Q: The target is an anti-sigma factor antagonist from Actinomycetota: MEIKATKNGDALEVALSGRLDTNTSPDLEGYLRENLEGVASLAIDLADTQYVSSAGLRVFLFAHKELAKVGSGLTLRHPNEYIADVLDATGFTEILTVEQ

The starting binder is a nanobody: ELQLVESGGGLVQAGGSLTVSCAASGSISSIAIMGWSRQAPGKERELVAEITRWGGTNYADTVKGRFTISRDNAKNTLYLQMNSLKPEDTAMYYCAAGERYTDDIDAYDYWGQGTQVTVSG

Structure prediction before any mutation:
Amino acid sequence: MEIKATKNGDALEVALSGRLDTNTSPDLEGYLRENLEGVASLAIDLADTQYVSSAGLRVFLFAHKELAKVGSGLTLRHPNEYIADVLDATGFTEILTVEQ
Amino acid sequence: ELQLVESGGGLVQAGGSLTVSCAASGSISSIAIMGWSRQAPGKERELVAEITRWGGTNYADTVKGRFTISRDNAKNTLYLQMNSLKPEDTAMYYCAAGERYTDDIDAYDYWGQGTQVTVSG
Repeated sequence: MEIKATKNGDALEVALSGRLDTNTSPDLEGYLRENLEGVASLAIDLADTQYVSSAGLRVFLFAHKELAKVGSGLTLRHPNEYIADVLDATGFTEILTVEQ
Repeated sequence: ELQLVESGGGLVQAGGSLTVSCAASGSISSIAIMGWSRQAPGKERELVAEITRWGGTNYADTVKGRFTISRDNAKNTLYLQMNSLKPEDTAMYYCAAGERYTDDIDAYDYWGQGTQVTVSG
């Protein structure tokens, strides 16, 4: 799994390529723990993400809760059909902003 | 309690095709995720394919492009179309269902007894 990040002011955009699973979720969580300080807006771009496991969903929840401390939240962008259905089936579409 | 019964397994030559089916004892329309797993002798059970109630699919890399999962809620039946079969596809194939999403193969709520697929040659 590849993580590409762009920071513009206090906005952080993170693009994920590959699979967000039990083996790769710690990498994303570690990145976020080191880079969310001072961030007021977080988007994760899933356009090149094939799969998200329950471990990956827990990292999304972690990120959302961190942004909630500053009155914001996590935005997910461009989920594929499978990931979008998983987000619906788990109720994440009621918690997170999901675009496209 | 939902009961799942697989059928359609058998012996097929390498390069051949086979469809296995899974009949549910009740409505699957509210079942969040269904899938097929397989287990070869001496190996761990592995996820093959899964499908959500809205039609989203995910496949193991080893079967992607060759296998197609589908779900017929009106017939309460899950299907796996297997094309371009290889000897390494030989395994017991299990149908499984989760009332809630899970990607942990051991945490699916309902399981069938399995149907044997054997690929010769």

Where do they meet?

A: The structures and binding changes here are a computational model's predictions, not observations. Numbering is sequential along each chain, not an antibody scheme.

In the binder's CDR2 loop, Glu50, Thr52, Trp54, Gly56 and Asn58 meet a helical stretch of the target bearing Tyr82, Asp85, Asp88 and Ala89, with Asn58 also reaching target Tyr51. In CDR3, Tyr101 contacts target Tyr82, Val86 and Thr90, while Asp103 sits against target Ser53 and Ser54. Each candidate edits the working design, the best binder so far.

Q: What happens with Thr52 to Glu and Gly56 to Tyr?

A: Predicted binding is reduced. Thr52 and the Gly56 backbone both hydrogen-bond to target Asp85, and the candidate has no reliable placement. Glutamate may repel that aspartate, and tyrosine may crowd it.

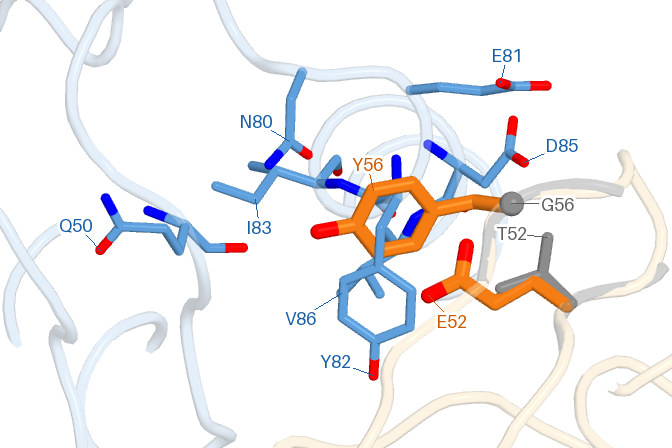
Thr52 to Glu and Gly56 to Tyr, overlaid on the earlier pose near target Tyr82 and Asp85, with old side chains gray, new ones orange and target residues blue. In every panel, a dashed line is a polar contact in that particular model; only those that persist from model to model count as bonds in the text.

Q: And Thr57 to Glu with Tyr101 to Phe?

A: The pair is expected to hurt. Thr57 only grazes target Tyr82, whereas Tyr101 hydrogen-bonds to it. The new contacts are uncertain, but losing the tyrosine hydroxyl or adding an acid near an acidic helix could be responsible.

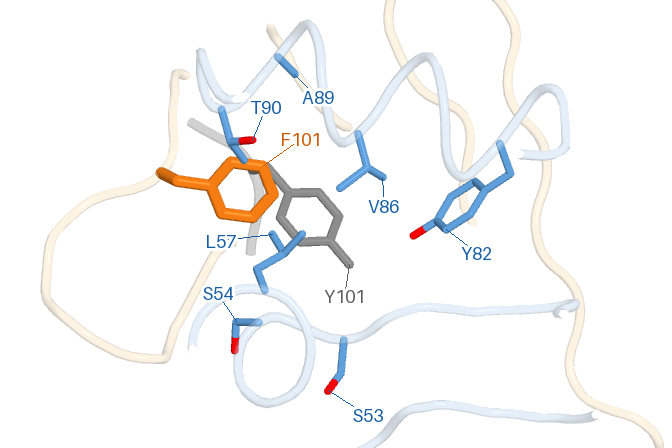
Tyr101 to Phe, overlaid on the earlier pose near target Tyr82, Val86 and Thr90.

Q: How about Gly55 to Lys and Thr57 to Leu?

A: This candidate is less likely to bind, by the model. Gly55 brushes target Glu81 and Asp85, and Thr57 is similarly peripheral. Lysine might seem suited to those acids, but no dependable pose emerges. Perhaps the loop needs glycine's flexibility.

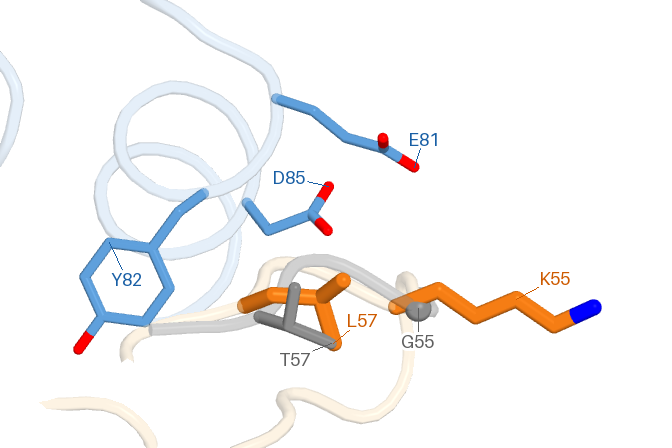
Gly55 to Lys and Thr57 to Leu, overlaid on the earlier pose near target Glu81, Tyr82 and Asp85.

Q: What of Asn58 to Trp with Asp103 to Asn?

A: They are predicted to be deleterious. Asn58 rests against target Tyr51 and Tyr82, and Asp103 hydrogen-bonds to the backbone and side chain of target Ser54. The new arrangement is unresolved; tryptophan may be too bulky, or neutral asparagine a poorer hydrogen-bond acceptor.

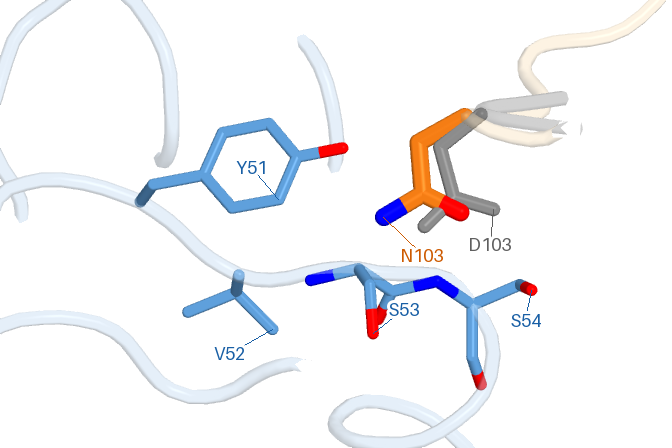
Asp103 to Asn, overlaid on the earlier pose near target Ser53 and Ser54.

Q: And Trp54 to Tyr with Asn58 to Phe?

A: Predicted binding is reduced. Trp54 lies across target Asp85, Asp88 and Ala89, and Asn58 meets the two target tyrosines. The model cannot place the replacements with confidence, so contacts do not explain the loss.

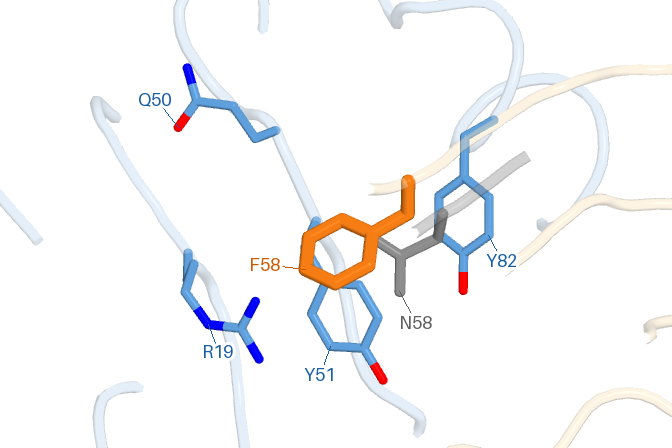
Asn58 to Phe, with target Arg19, Tyr51 and Tyr82.

Q: What does Trp54 to Arg do?

A: Predicted binding is greatly improved, and this becomes the working design. Tryptophan only lay against the target's acids, while arginine keeps contact with target Asp85 and forms a salt bridge with Asp88. Complementary charge probably explains the gain.

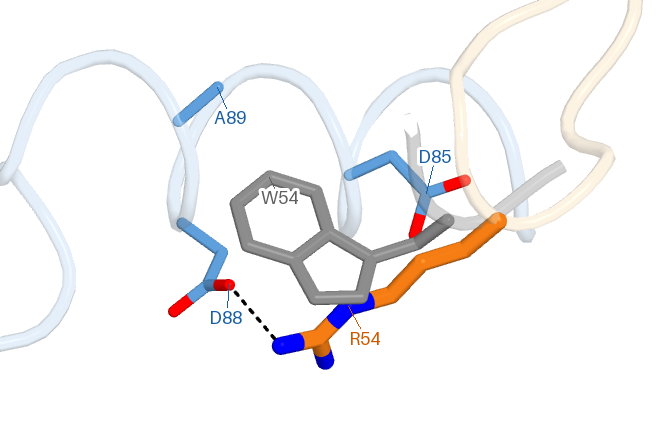
Trp54 to Arg, with target Asp85, Asp88 and Ala89.

Q: How about Arg54 to Lys and Tyr101 to Ile?

A: Together they are expected to hurt. Lysine still touches target Asp85 but loses the bridge to Asp88, suggesting that charge alone may not replace arginine's reach and shape. Isoleucine contacts target Val86 and Ala89 without bonding to Tyr82, and binder Glu50 stops packing against that tyrosine. Either edit could be responsible.

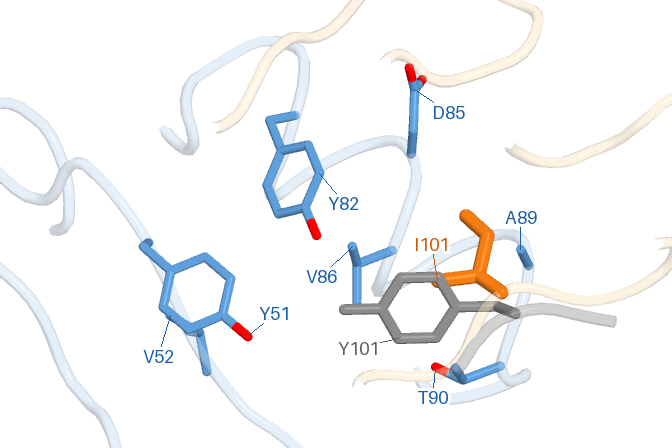
Tyr101 to Ile, with target Tyr82, Val86 and Ala89.

Q: And Tyr101 to Met?

A: It is predicted to be strongly deleterious. Tyrosine offers a ring to target Val86 and Thr90 and a hydrogen bond to Tyr82. No reliable pose emerges with methionine, whose flexible chain probably reproduces neither feature.

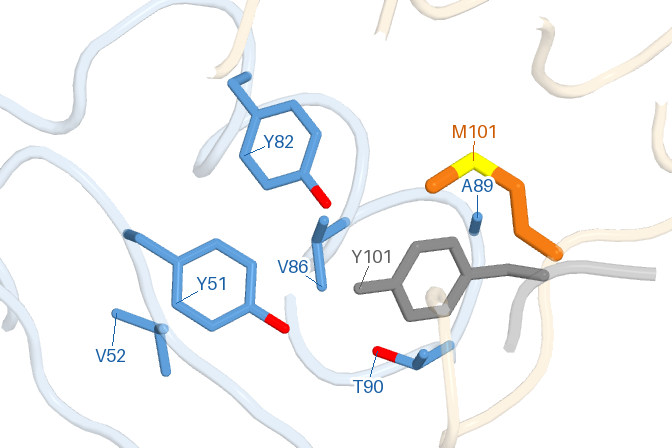
Tyr101 to Met, with target Tyr82, Val86 and Thr90.

Q: What about Gly56 to Asp?

A: The candidate is far less likely to bind, by the model. Glycine's backbone bonds to target Asp85, so aspartate here would presumably bring two negative charges together in a tight space. Its own contacts cannot be assigned.

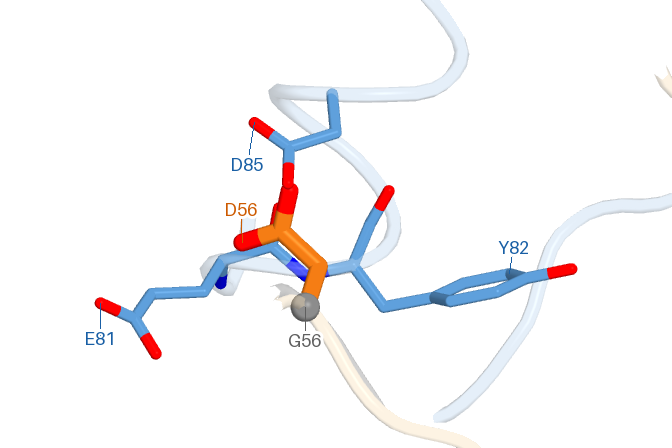
Gly56 to Asp, overlaid on the earlier pose near target Glu81, Tyr82 and Asp85.

Q: And Asn58 to Ile with Tyr101 to Trp?

A: The pair is predicted to be beneficial, and both edits enter the working design. Tryptophan keeps the bond to target Tyr82 and the contacts with Val86 and Thr90, while also reaching target Ser53, Ser54 and Leu57. Isoleucine stays against target Tyr51 and Tyr82 but gives up a hydrogen bond that Asn58 by now makes to target Arg19. Binder Glu50 also loses its hold on Tyr82. The larger ring may outweigh these losses, though its effect is not isolated.

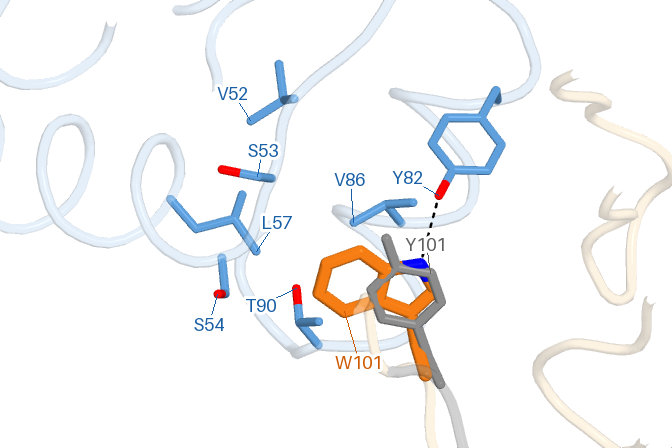
Tyr101 to Trp, with target Ser53, Ser54, Leu57, Tyr82 and Val86.

Q: What happens with Arg54 to Tyr and Trp101 to Tyr?

A: Predicted binding is sharply reduced. The edits remove the charge that pairs with target Asp88 and shrink the ring spanning target Ser53 and Val86, leaving the pose uncertain. Tyr101 served in earlier working designs, so losing arginine is the likelier main cause.

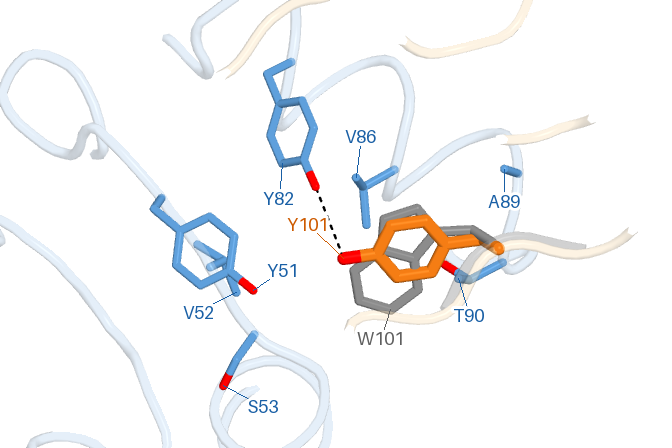
Trp101 to Tyr, with target Ser53, Tyr82 and Val86.

Q: How about Ile31 to Met and Ile58 to Asn?

A: They are expected to help, and both carry into the working design. Asn58 regains its hydrogen bond to target Arg19 while still touching Tyr51 and Tyr82, and binder Glu50 again bonds to and packs against target Tyr82. Position 31, in CDR1, has no lasting target contact with either residue. The restored bonds are a plausible reason, but methionine could contribute indirectly.

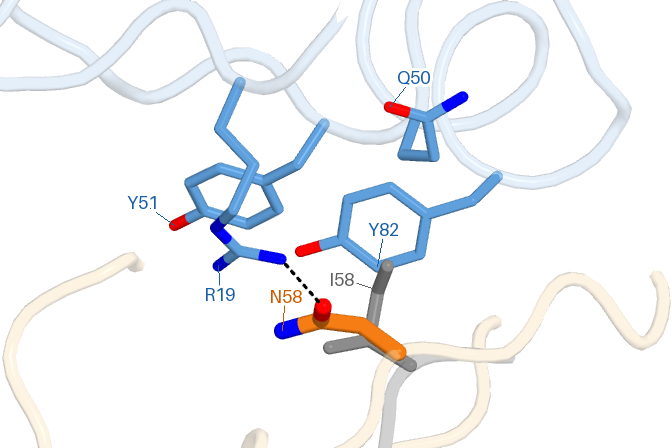
Ile58 to Asn, with target Arg19, Tyr51 and Tyr82.

Q: And Glu50 to Gln with Thr57 to Tyr?

A: By the model, binding is less likely. Glutamine keeps the hydrogen bond to target Tyr82 but loses the packing, and position 57 still only skims that ring. The working design's backbone bonds from Arg53 and Arg54 to target Asp85 also disappear, suggesting a shift in CDR2.

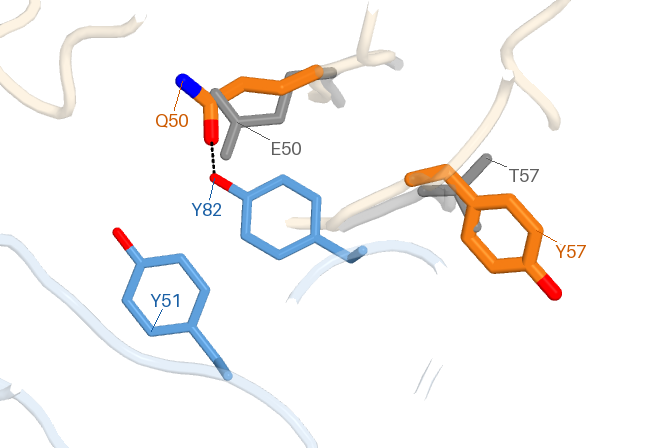
Glu50 to Gln and Thr57 to Tyr, with target Tyr51 and Tyr82.

Q: What of Glu50 to Val and Asp103 to Leu?

A: This pair is expected to hurt badly. Glu50 hydrogen-bonds to target Tyr82 and Asp103 to target Ser54, which neither hydrocarbon side chain can do. There is no trustworthy pose, and this candidate alone cannot separate the two losses.

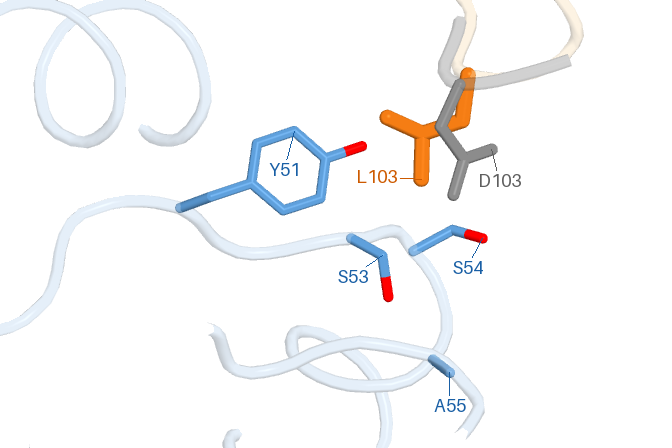
Asp103 to Leu, overlaid on the earlier pose near target Ser53, Ser54 and Ala55.

Q: And Arg53 to Gly with Trp101 to Met?

A: Predicted binding is greatly reduced. In the working design, Arg53 forms a salt bridge with target Asp88, and Trp101 covers target Ser53, Ser54, Val86 and Thr90. The candidate's placement is unclear, but removing both charge and ring probably undermines both loops' grip.

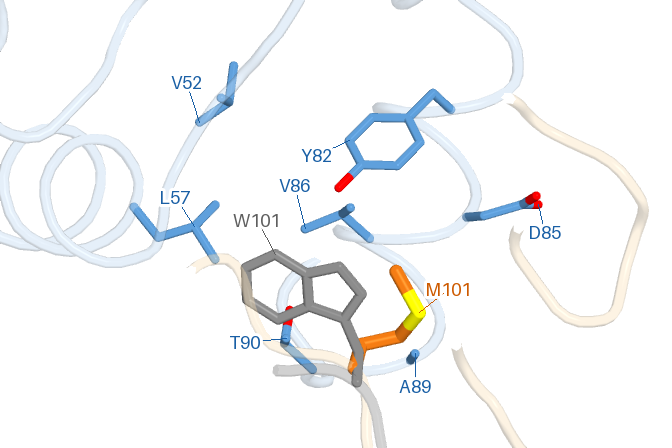
Trp101 to Met, with target Tyr82, Val86 and Thr90.

Q: What about Arg53 to Leu and Arg54 to Glu?

A: They are predicted to be highly deleterious. Both arginines bridge to target Asp88, and Arg54 also to Asp85. Leucine makes no stable contact, while glutamate sits against Asp85, where like charges probably repel. A regained backbone bond from binder Gly56 to that aspartate does not compensate.

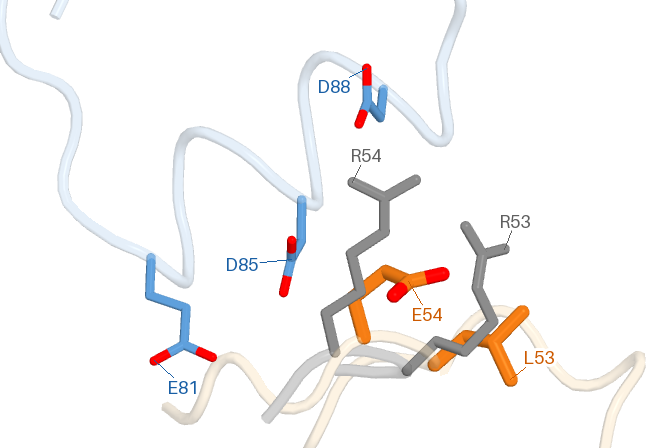
Arg53 to Leu and Arg54 to Glu, with target Glu81, Asp85 and Asp88.

Q: What does Asp103 to Tyr do?

A: Binding becomes much less likely, by the model. Aspartate's compact carboxylate bonds to both the backbone and hydroxyl of target Ser54. The candidate cannot be placed reliably; a bulky ring probably cannot match that geometry.

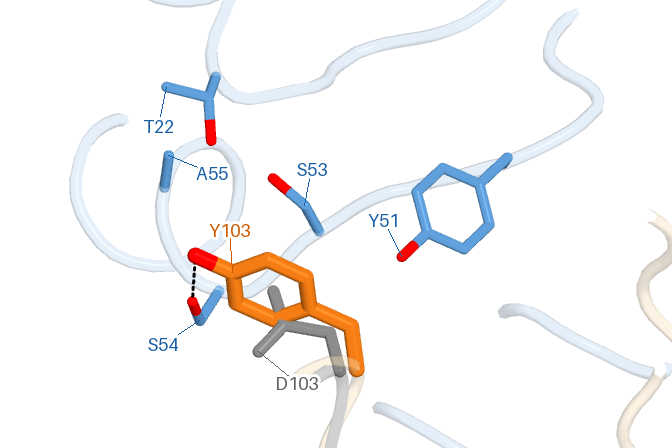
Asp103 to Tyr, overlaid on the earlier pose near target Ser53, Ser54 and Ala55.

Q: And Glu50 to Val with Thr57 to Leu?

A: Predicted binding is about unchanged, so the working design stays. Valine touches target Tyr82 without the hydrogen bond, and leucine, like threonine, hardly reaches it. Binder Asn58 loses its bond to target Arg19, and Trp101 its contact with target Ser53. This tolerance suggests that Asp103 to Leu and Gly55 to Lys drove the losses in their earlier pairings, though the latter had a different background.

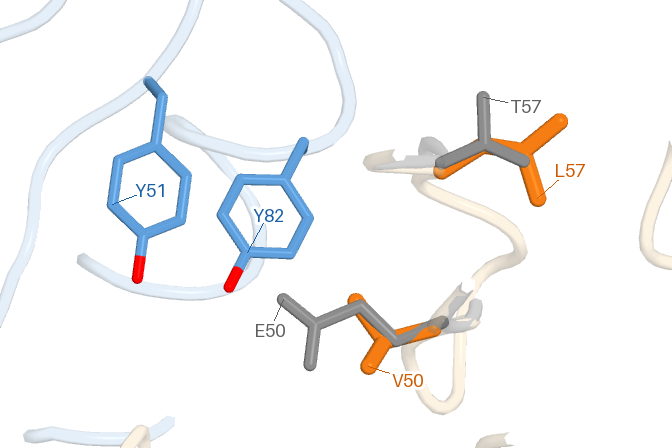
Glu50 to Val and Thr57 to Leu, with target Tyr51 and Tyr82.

Q: Which design is best overall?

A: The one that differs from the start by Ile31 to Met, Trp54 to Arg and Tyr101 to Trp: ELQLVESGGGLVQAGGSLTVSCAASGSISSMAIMGWSRQAPGKERELVAEITRRGGTNYADTVKGRFTISRDNAKNTLYLQMNSLKPEDTAMYYCAAGERWTDDIDAYDYWGQGTQVTVSG

Its predicted binding is greatly improved over the start, and its interface is modelled with confidence.

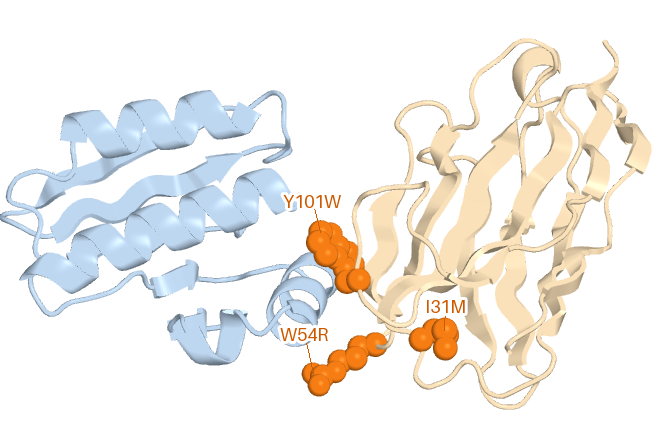
The whole final complex, with the target pale blue, the binder pale orange and the side chains that differ from the start as orange spheres.

Q: What does this target want from a binder?

A: The predictions favor positive charge facing target Asp85 and Asp88, supplied by arginines at binder positions 53 and 54, with the clearest evidence at 54. At binder position 101 they favor a large aromatic that can hydrogen-bond to target Tyr82 and cover Val86 and Thr90, with tryptophan reaching furthest. At 103 they favor aspartate, bonded to target Ser54.

Around these anchors, the best design keeps Thr52 against target Asp85, glycines at 55 and 56, and Asn58 against the target's tyrosines. Binder positions 50 and 57 tolerate some change, and the hydrogen bonds of Glu50 and Asn58 appear dispensable.

The predictions argue against adding acids near the target's aspartates, replacing the ring at 101 with a non-aromatic side chain, or putting a bulky or hydrophobic residue at 103.